Antibody variants against a KTSC domain protein

The target was a KTSC domain-containing protein from Methanomicrobiales. Its binding site comprised a loop and the neighbouring helices and strands.

Target sequence: MSQQRTGSTGIRSIGYDPTTKALLVICESGDAYRYAGITKEVYENLIAAPSRDRFVRESIQGRYPREKYPCMAVGEDV

Starting antibody Fv: VH: QITLKESGPTLVKPTQTLTLTCTFSGFSLSTFALGVSWIRQPPGKALEWLASIYSDDHKLYNPSLKSRLTVTKDTSKNQVVLTMTNMDPVDTATYYCAREDAGNFDYWGQGTLVTVSS VL: DIQMTQSPSSLSTSVGDRVTITCRASQDVRKNLAWYQQKPGKAPKLLIYYATSLQSGVASRFSGSGSGTDFTFTISSLQPEDVATYFCQQSDDDFRTFGQGTKLEIK

Backbone model:
């Protein structure tokens, strides 16, 4: 079940830094958010989820401190 | 059928610690998406969220009350426990536990009125 | 802190009328907004989640709209059993904030 479209509606890309426990979510709308305190366990559940958009909405958004991420620092090449 | 029920003392004295237990059935906190939350409502007033706990033991607290609150769970018993220290008459309220799904409280217990009085 | 302000605080109207209640967030909450109904002596009941989605088992006369900071809850045709207090609640940050409530009565 690699990258099924049912799980990716609304999210363009996801980046994770295990050292800082930071999760970057870039939405299809162009909005980007950085969530703090994401353990590797939580990230692995996100990646394995049938729908990453649903997982973020249900289990990340509204559970972790967040900030809107500046566009120059968006993505895994930060 | 999903149910939740609050239990604990209904009368406490000022400065005492309140301990409430939520016992639930029909779902488990082994399901990653779900949590259990505590919400209170003083008589005739608005709802106030207190705390939430999720399957991975992640916890959230109302920032104005955080120093007084502790939430814990026992997944095998389907129980969540709220502890609130230094009770005051202004804390008199109906205390609810509710299932939380994506930030929404979709099933609620009946509530228990806790009166704080000297 | 995100604060939620409901308007009006109370409302009295006739059976069959359209009811509109608004909720304003002090900050952008996107669509992370729910509506609850609470009858006297009872726990709240979830009606609308994600601003516009009807909870399972909830009558179709209830609806929600809006995003960002301004949200509207509508009862298309008021029924006698809809007498209650209605609350909005945001979950966009890692806190949960309720509006102060709107008490709905029948004339």
């Amino acid at each position: 079940m690699s990258q099924q479209r049912t799980g990716s509606t609304g999210i363009r890309s996801i980046g994770y830094d295990p050292t800082t426990k930071a999760l970057l979510v870039i939405c299809e709308s162009g909005d980007a958010y950085r969530y703090a305190g994401i353990t590797k366990e939580v990230y692995e559940n996100l990646i394995a989820a049938p729908s990453r958009d649903r997982f973020v909405r249900e289990s990340i958004q509204g559970r972790y401190p967040r900030e809107k991420y500046p566009c120059m620092a968006v993505g895994e090449d930060v | 059928q999903i149910t939740l029920k609050e239990s604990g003392p209904t009368l406490v004295k000022p400065t005492q610690t309140l301990t409430l237990t939520c016992t639930f059935s029909g779902f488990s906190l082994s399901t990653f998406a779900l949590g259990v939350s505590w919400i209170r409502q003083p008589p005739g007033k608005a709802l106030e969220w207190l705390a939430s706990i999720y399957s991975d033991d992640h916890k959230l607290y109302n920032p104005s009350l955080k120093s007084r609150l502790t939430v814990t769970k026992d997944t095998s018993k389907n129980q969540v426990v709220l502890t609130m220290t230094n009770m005051d008459p202004v804390d008199t309220a109906t205390y609810y536990c509710a299932r939380e799904d994506a930030g929404n409280f979709d099933y609620w217990g009946q509530g228990t009125l806790v009166t704080v009085s000297s | 802190d995100i604060q939620m302000t409901q308007s009006p605080s109370s409302l009295s109207t006739s059976v069959g009328d359209r009811v509109t209640i608004t909720c304003r967030a002090s900050q952008d909450v996107r669509k992370n907004l729910a509506w609850y109904q609470q009858k006297p002596g009872k726990a709240p009941k979830l009606l609308i989640y994600y601003a516009t989605s009807l909870q399972s088992g909830v009558a179709s006369r209830f609806s929600g709209s809006g995003s960002g900071t301004d949200f509207t809850f509508t009862i298309s045709s008021l029924q006698p059993e809809d007498v209650a207090t209605y609350f909005c609640q945001q979950s966009d940050d890692d806190f949960r904030t309720f509006g102060q409530g709107t008490k709905l009565e029948i004339k």

Every structure here was computed, and every binding outcome is a prediction drawn from a modelled interface, not a measurement. Antibody residues are labelled heavy or light and numbered sequentially along each chain.

1. Heavy D56M replaced a CDR-H2 aspartate that grazed target Val42 and Tyr64. With the starting design as the baseline, it lowered predicted affinity and was dropped. The variant could not be placed reliably on the target, and the aspartate's faint contacts did not explain the loss.

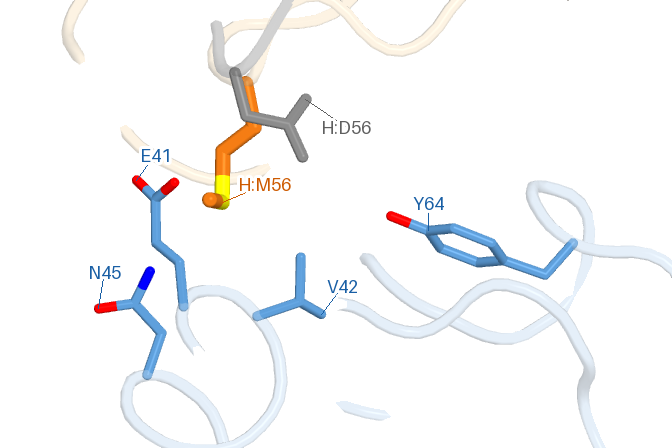
Heavy D56M is overlaid on the earlier pose, with the old side chain gray, the new one orange, and target Glu41, Val42, Asn45 and Tyr64 blue. These views use one predicted model apiece and draw its polar contacts as dashes; the description keeps to bonds found in a majority of the models.

2. Heavy A102G removed a CDR-H3 methyl group where alanine had rested against target Glu58. Given this mutation, binding was expected to improve, and the variant became the working design. Glycine only brushed target Arg57 and Glu58, so the gain may have come from reduced crowding or a freer backbone.

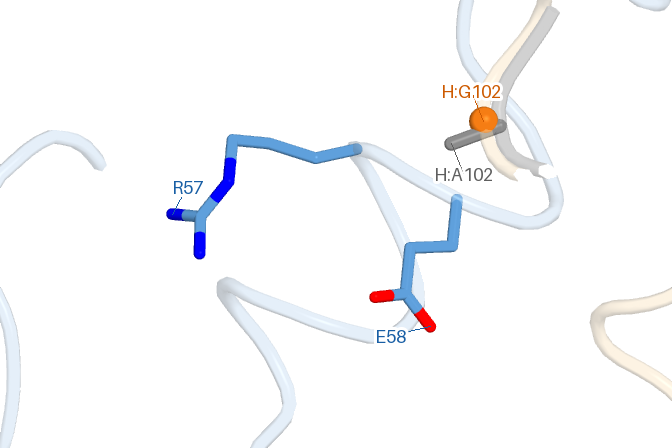
Heavy A102G is shown beside target Arg57 and Glu58.

3. Light R30Y changed a CDR-L1 arginine that lay against target Tyr33, near the like-charged Arg66. The prediction was that binding went down, so arginine stayed. Tyrosine made little contact with either residue, and a hydrogen bond to target Gln61 was lost at light Ser91 while one formed at light Asp92. Lost packing may have outweighed the relief of repulsion.

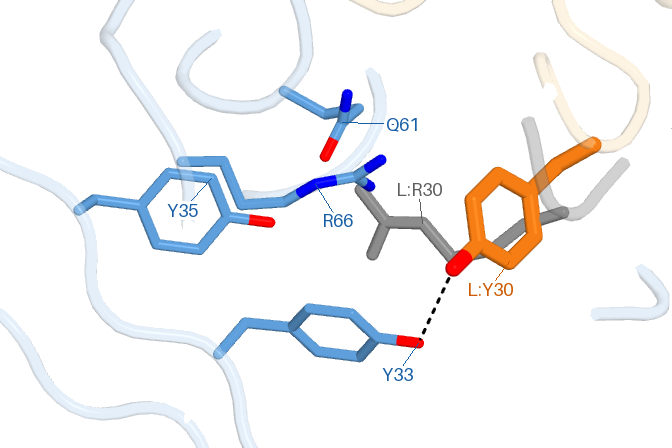
Light R30Y is shown with target Tyr33, Tyr35, Gln61 and Arg66.

4. Light D93N neutralized a CDR-L3 aspartate that skimmed target Gln61, Gly62 and Arg66. In predicted binding it greatly underperformed the working design and was discarded. The antibody adopted a different pose, with no lasting target contact from the asparagine. The charge may have helped orient the loop.

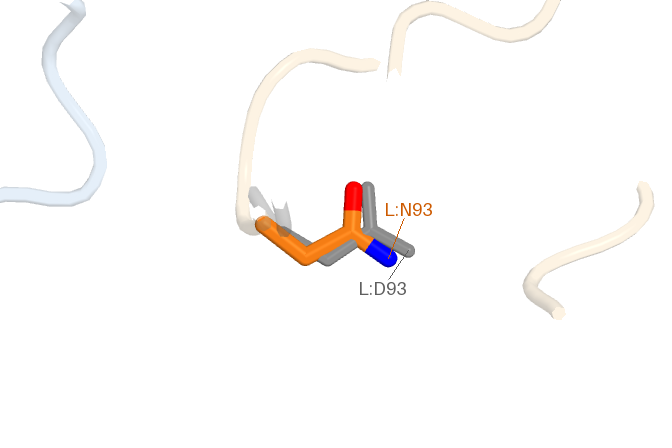
Light D93N is shown with the earlier antibody overlaid on the new pose.

5. Heavy A33D, L60Y and G102F came together. Heavy Ala33 had touched target Glu58 and made a backbone hydrogen bond to Arg63, heavy Leu60 had leaned on that arginine, and heavy Gly102 had grazed target Arg57 and Glu58. Against the working design, the set sharply lowered predicted affinity and was rejected. No dependable pose emerged. Added bulk or an acid near target Glu58 could have been responsible, but neither was tested alone.

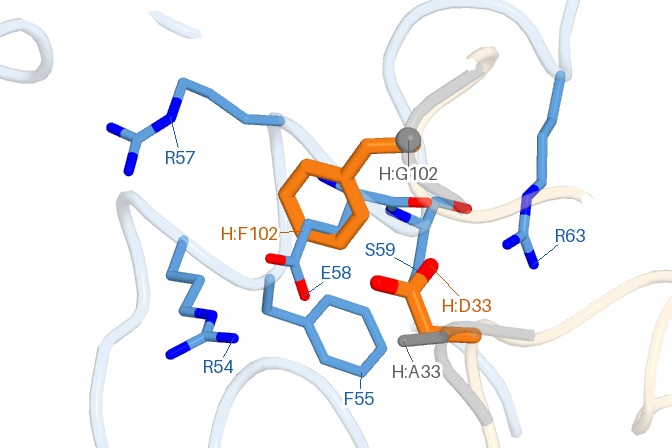
Heavy A33D and G102F are overlaid on the earlier pose near target Arg57, Glu58 and Arg63.

6. Heavy L60Q accompanied light R30W and R96N. The original residues had contacted, respectively, target Arg63, Tyr33 and the Gly62 backbone. Given these mutations, expected binding was greatly diminished, and none was kept. The antibody's placement was uncertain, and the loss could not be assigned to one change.

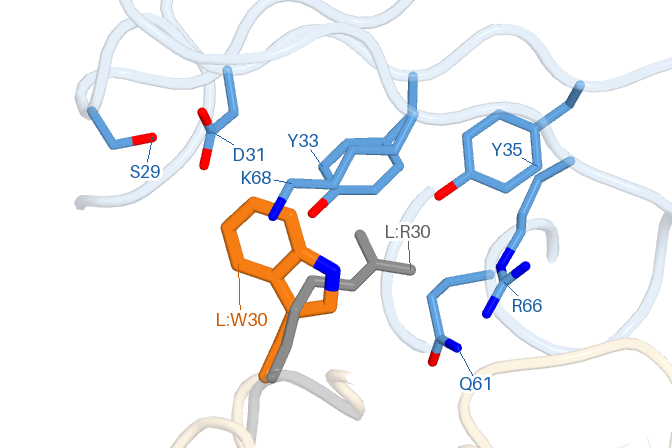
Light R30W is overlaid on the earlier pose near target Tyr33, Arg66 and Lys68.

7. Heavy Y54K replaced a CDR-H2 tyrosine packed against target Arg63. The computed call was binding far down, so tyrosine remained. No reliable complex was obtained. Losing the ring probably removed a surface for the arginine to lie on, and lysine may have added repulsion.

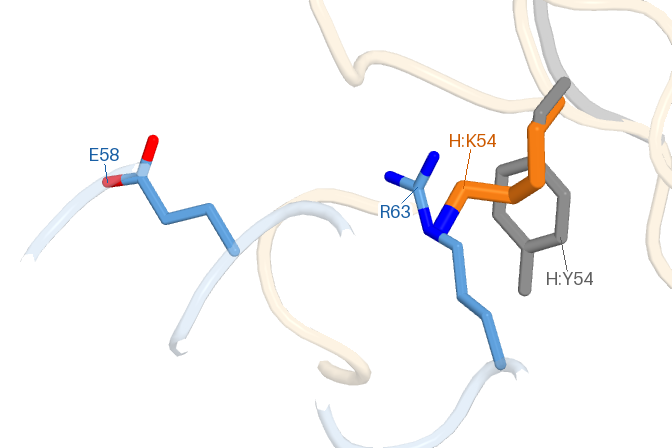
Heavy Y54K is overlaid on the earlier pose beside target Glu58 and Arg63.

8. Heavy D101I was combined with light R30Y and S91D. Heavy Asp101 had sat near the like-charged target Glu58, light Arg30 against target Tyr33, and light Ser91 in a backbone hydrogen bond with target Gln61. The set fell far below the working design in predicted binding and was abandoned. Without a trustworthy pose, the cause remained unresolved.

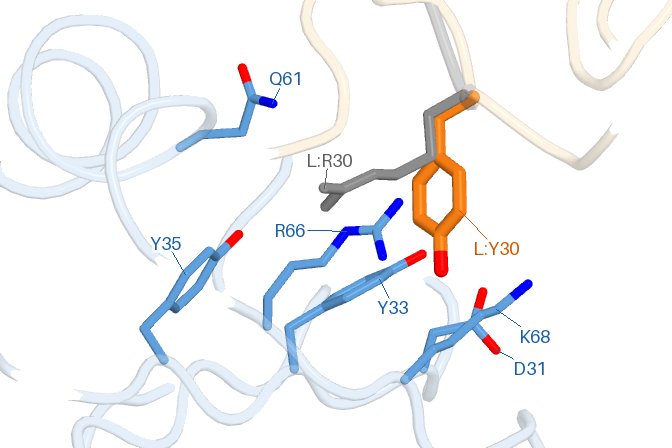
Light R30Y is overlaid on the earlier pose near target Tyr33, Gln61 and Arg66.

9. Light R30Y, K31D and D94T altered two loops. Light Arg30 had met target Tyr33, light Lys31 had no consistent partner, and light Asp94 had rested on target Arg63, Tyr64 and Pro65. Relative to the working design, the set raised predicted affinity, and all three were carried forward. Light Asp31 formed salt bridges with target Arg5 and Arg57, while light Thr94 preserved the packing and light Tyr30 made only glancing contacts. The pose shifted: heavy Phe32 reached target Glu41, heavy Phe32 and Ala33 gained backbone hydrogen bonds to target Ser59, and light Ser91 lost its bond. Charge pairing plausibly helped, although no mutation could be credited alone.

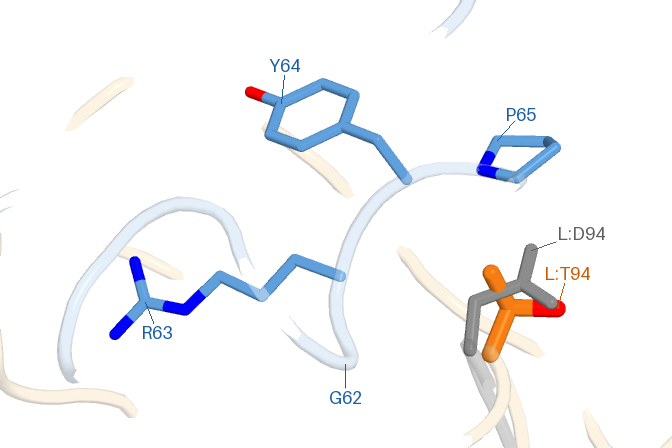
Light D94T is shown with target Gly62, Arg63, Tyr64 and Pro65.

10. Heavy Y54S put a small polar residue in place of the ring against target Arg63. Binding was expected to be much diminished, and the mutation was dropped. Serine scarcely reached the arginine, and the heavy-chain contacts just gained with target Glu41 and Ser59 disappeared. As with lysine, the missing aromatic surface was the likely cause.

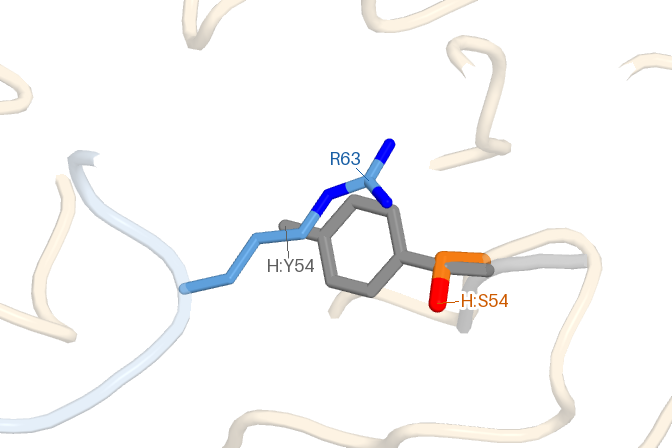
Heavy Y54S is shown beside target Arg63.

11. Light Y50L exchanged a CDR-L2 tyrosine that lay against target Arg57. Predicted binding was about flat, so tyrosine was retained. Leucine only grazed target Arg5, and light Asp31 lost its salt bridge to target Arg57. Those contacts with Arg57 therefore appeared dispensable in this setting.

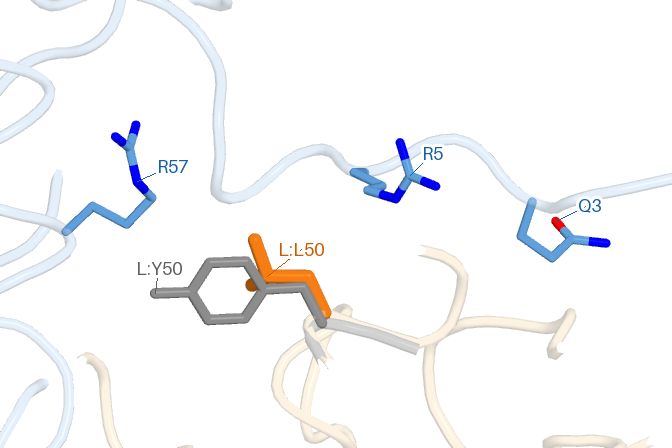
Light Y50L is shown with target Gln3, Arg5 and Arg57.

12. Light R96K swapped a CDR-L3 arginine that hydrogen-bonded to the backbone of target Gly62. It outperformed the working design in predicted binding and was adopted. Lysine kept that bond, while light Thr94 lost its packing against target Pro65. A slimmer cation may have fitted more easily, but the contacts did not explain the gain.

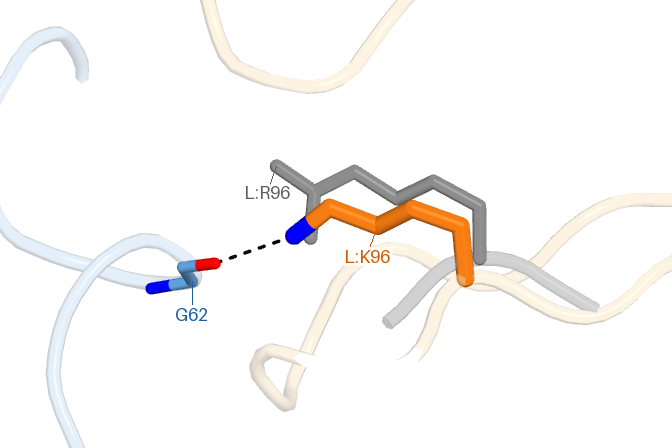
Light R96K is shown beside target Gly62.

13. Light V29I enlarged a CDR-L1 residue with no persistent target contact. With the working design as the baseline, predicted affinity stayed about level, and valine was kept. Isoleucine also remained off the interface. Light Tyr30 gained a hydrogen bond to target Tyr33 and light Asp31 touched target Thr6, apparently without net benefit.

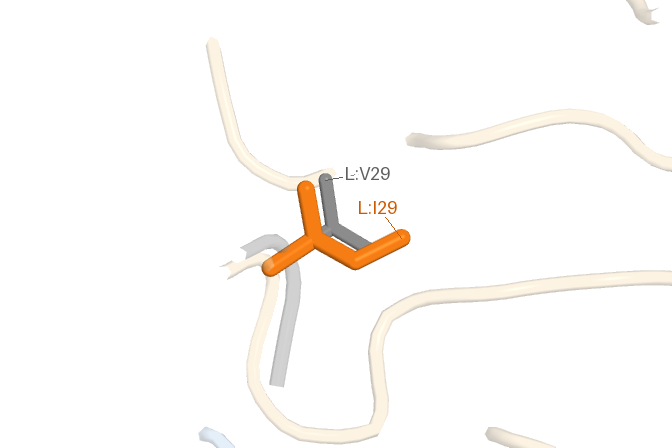
Light V29I is shown with no target residue close enough to draw.

14. Light D92Y replaced a CDR-L3 aspartate that hydrogen-bonded to target Gln61 and formed a salt bridge with Arg66. Given this mutation, expected binding was diminished, so aspartate stayed. Tyrosine packed against and hydrogen-bonded to target Arg66, which probably could not replace the charge pair. The heavy chain also lost its contact with target Glu41 and its backbone bonds to Ser59, though heavy Phe32 now rested on that serine.

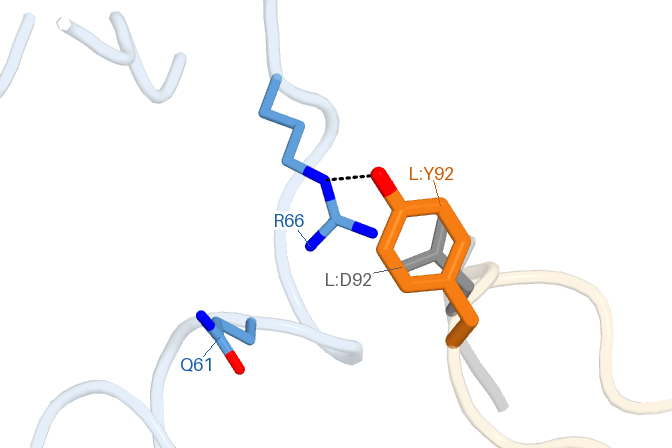
Light D92Y is shown with target Gln61 and Arg66.

15. Heavy D56K reversed the charge of an aspartate that faintly touched target Glu41, Val42 and Tyr64. Its predicted binding fell far short of the working design's, and it was discarded. No reliable pose was found, despite the nearby glutamate. Since methionine also lost ground, aspartate may have supported the shape of CDR-H2.

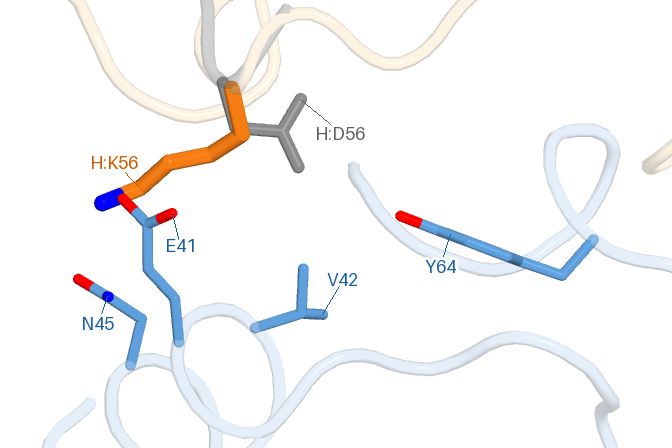
Heavy D56K is overlaid on the earlier pose near target Glu41, Val42, Asn45 and Tyr64.

The best design was the variant from trial 12, carrying heavy A102G and light R30Y, K31D, D94T and R96K. Its interface was modelled with confidence, and its predicted binding ranked far above the start.

Final sequence: VH: QITLKESGPTLVKPTQTLTLTCTFSGFSLSTFALGVSWIRQPPGKALEWLASIYSDDHKLYNPSLKSRLTVTKDTSKNQVVLTMTNMDPVDTATYYCAREDGGNFDYWGQGTLVTVSS VL: DIQMTQSPSSLSTSVGDRVTITCRASQDVYDNLAWYQQKPGKAPKLLIYYATSLQSGVASRFSGSGSGTDFTFTISSLQPEDVATYFCQQSDDTFKTFGQGTKLEIK

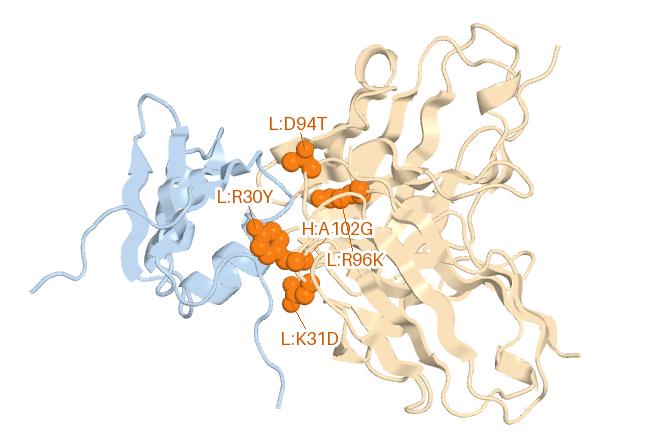
The final complex shows the target in pale blue and the antibody in pale orange, with side chains that differ from the start as orange spheres.

Overall, the predictions favored close contact with the target loop from Gln61 to Tyr64. Target Arg63 was met by an aromatic ring at heavy Tyr54, by heavy Leu60 and light Thr94, and by backbone-mediated hydrogen bonds from heavy Phe32, Ala33 and His58. Heavy Phe32 also covered target Val42 and Phe55. The preferred side chains were an acid at light 92 for target Arg66, lysine at light 96 for the target Gly62 backbone, and glycine at heavy 102. An acid at light 31, facing target Arg57, was favored as part of a combination.

The predictions disfavored removing the ring at heavy 54, introducing tyrosine alone at light 30, and replacing the aspartates at heavy 56, light 92 or light 93, even where their direct contacts looked slight.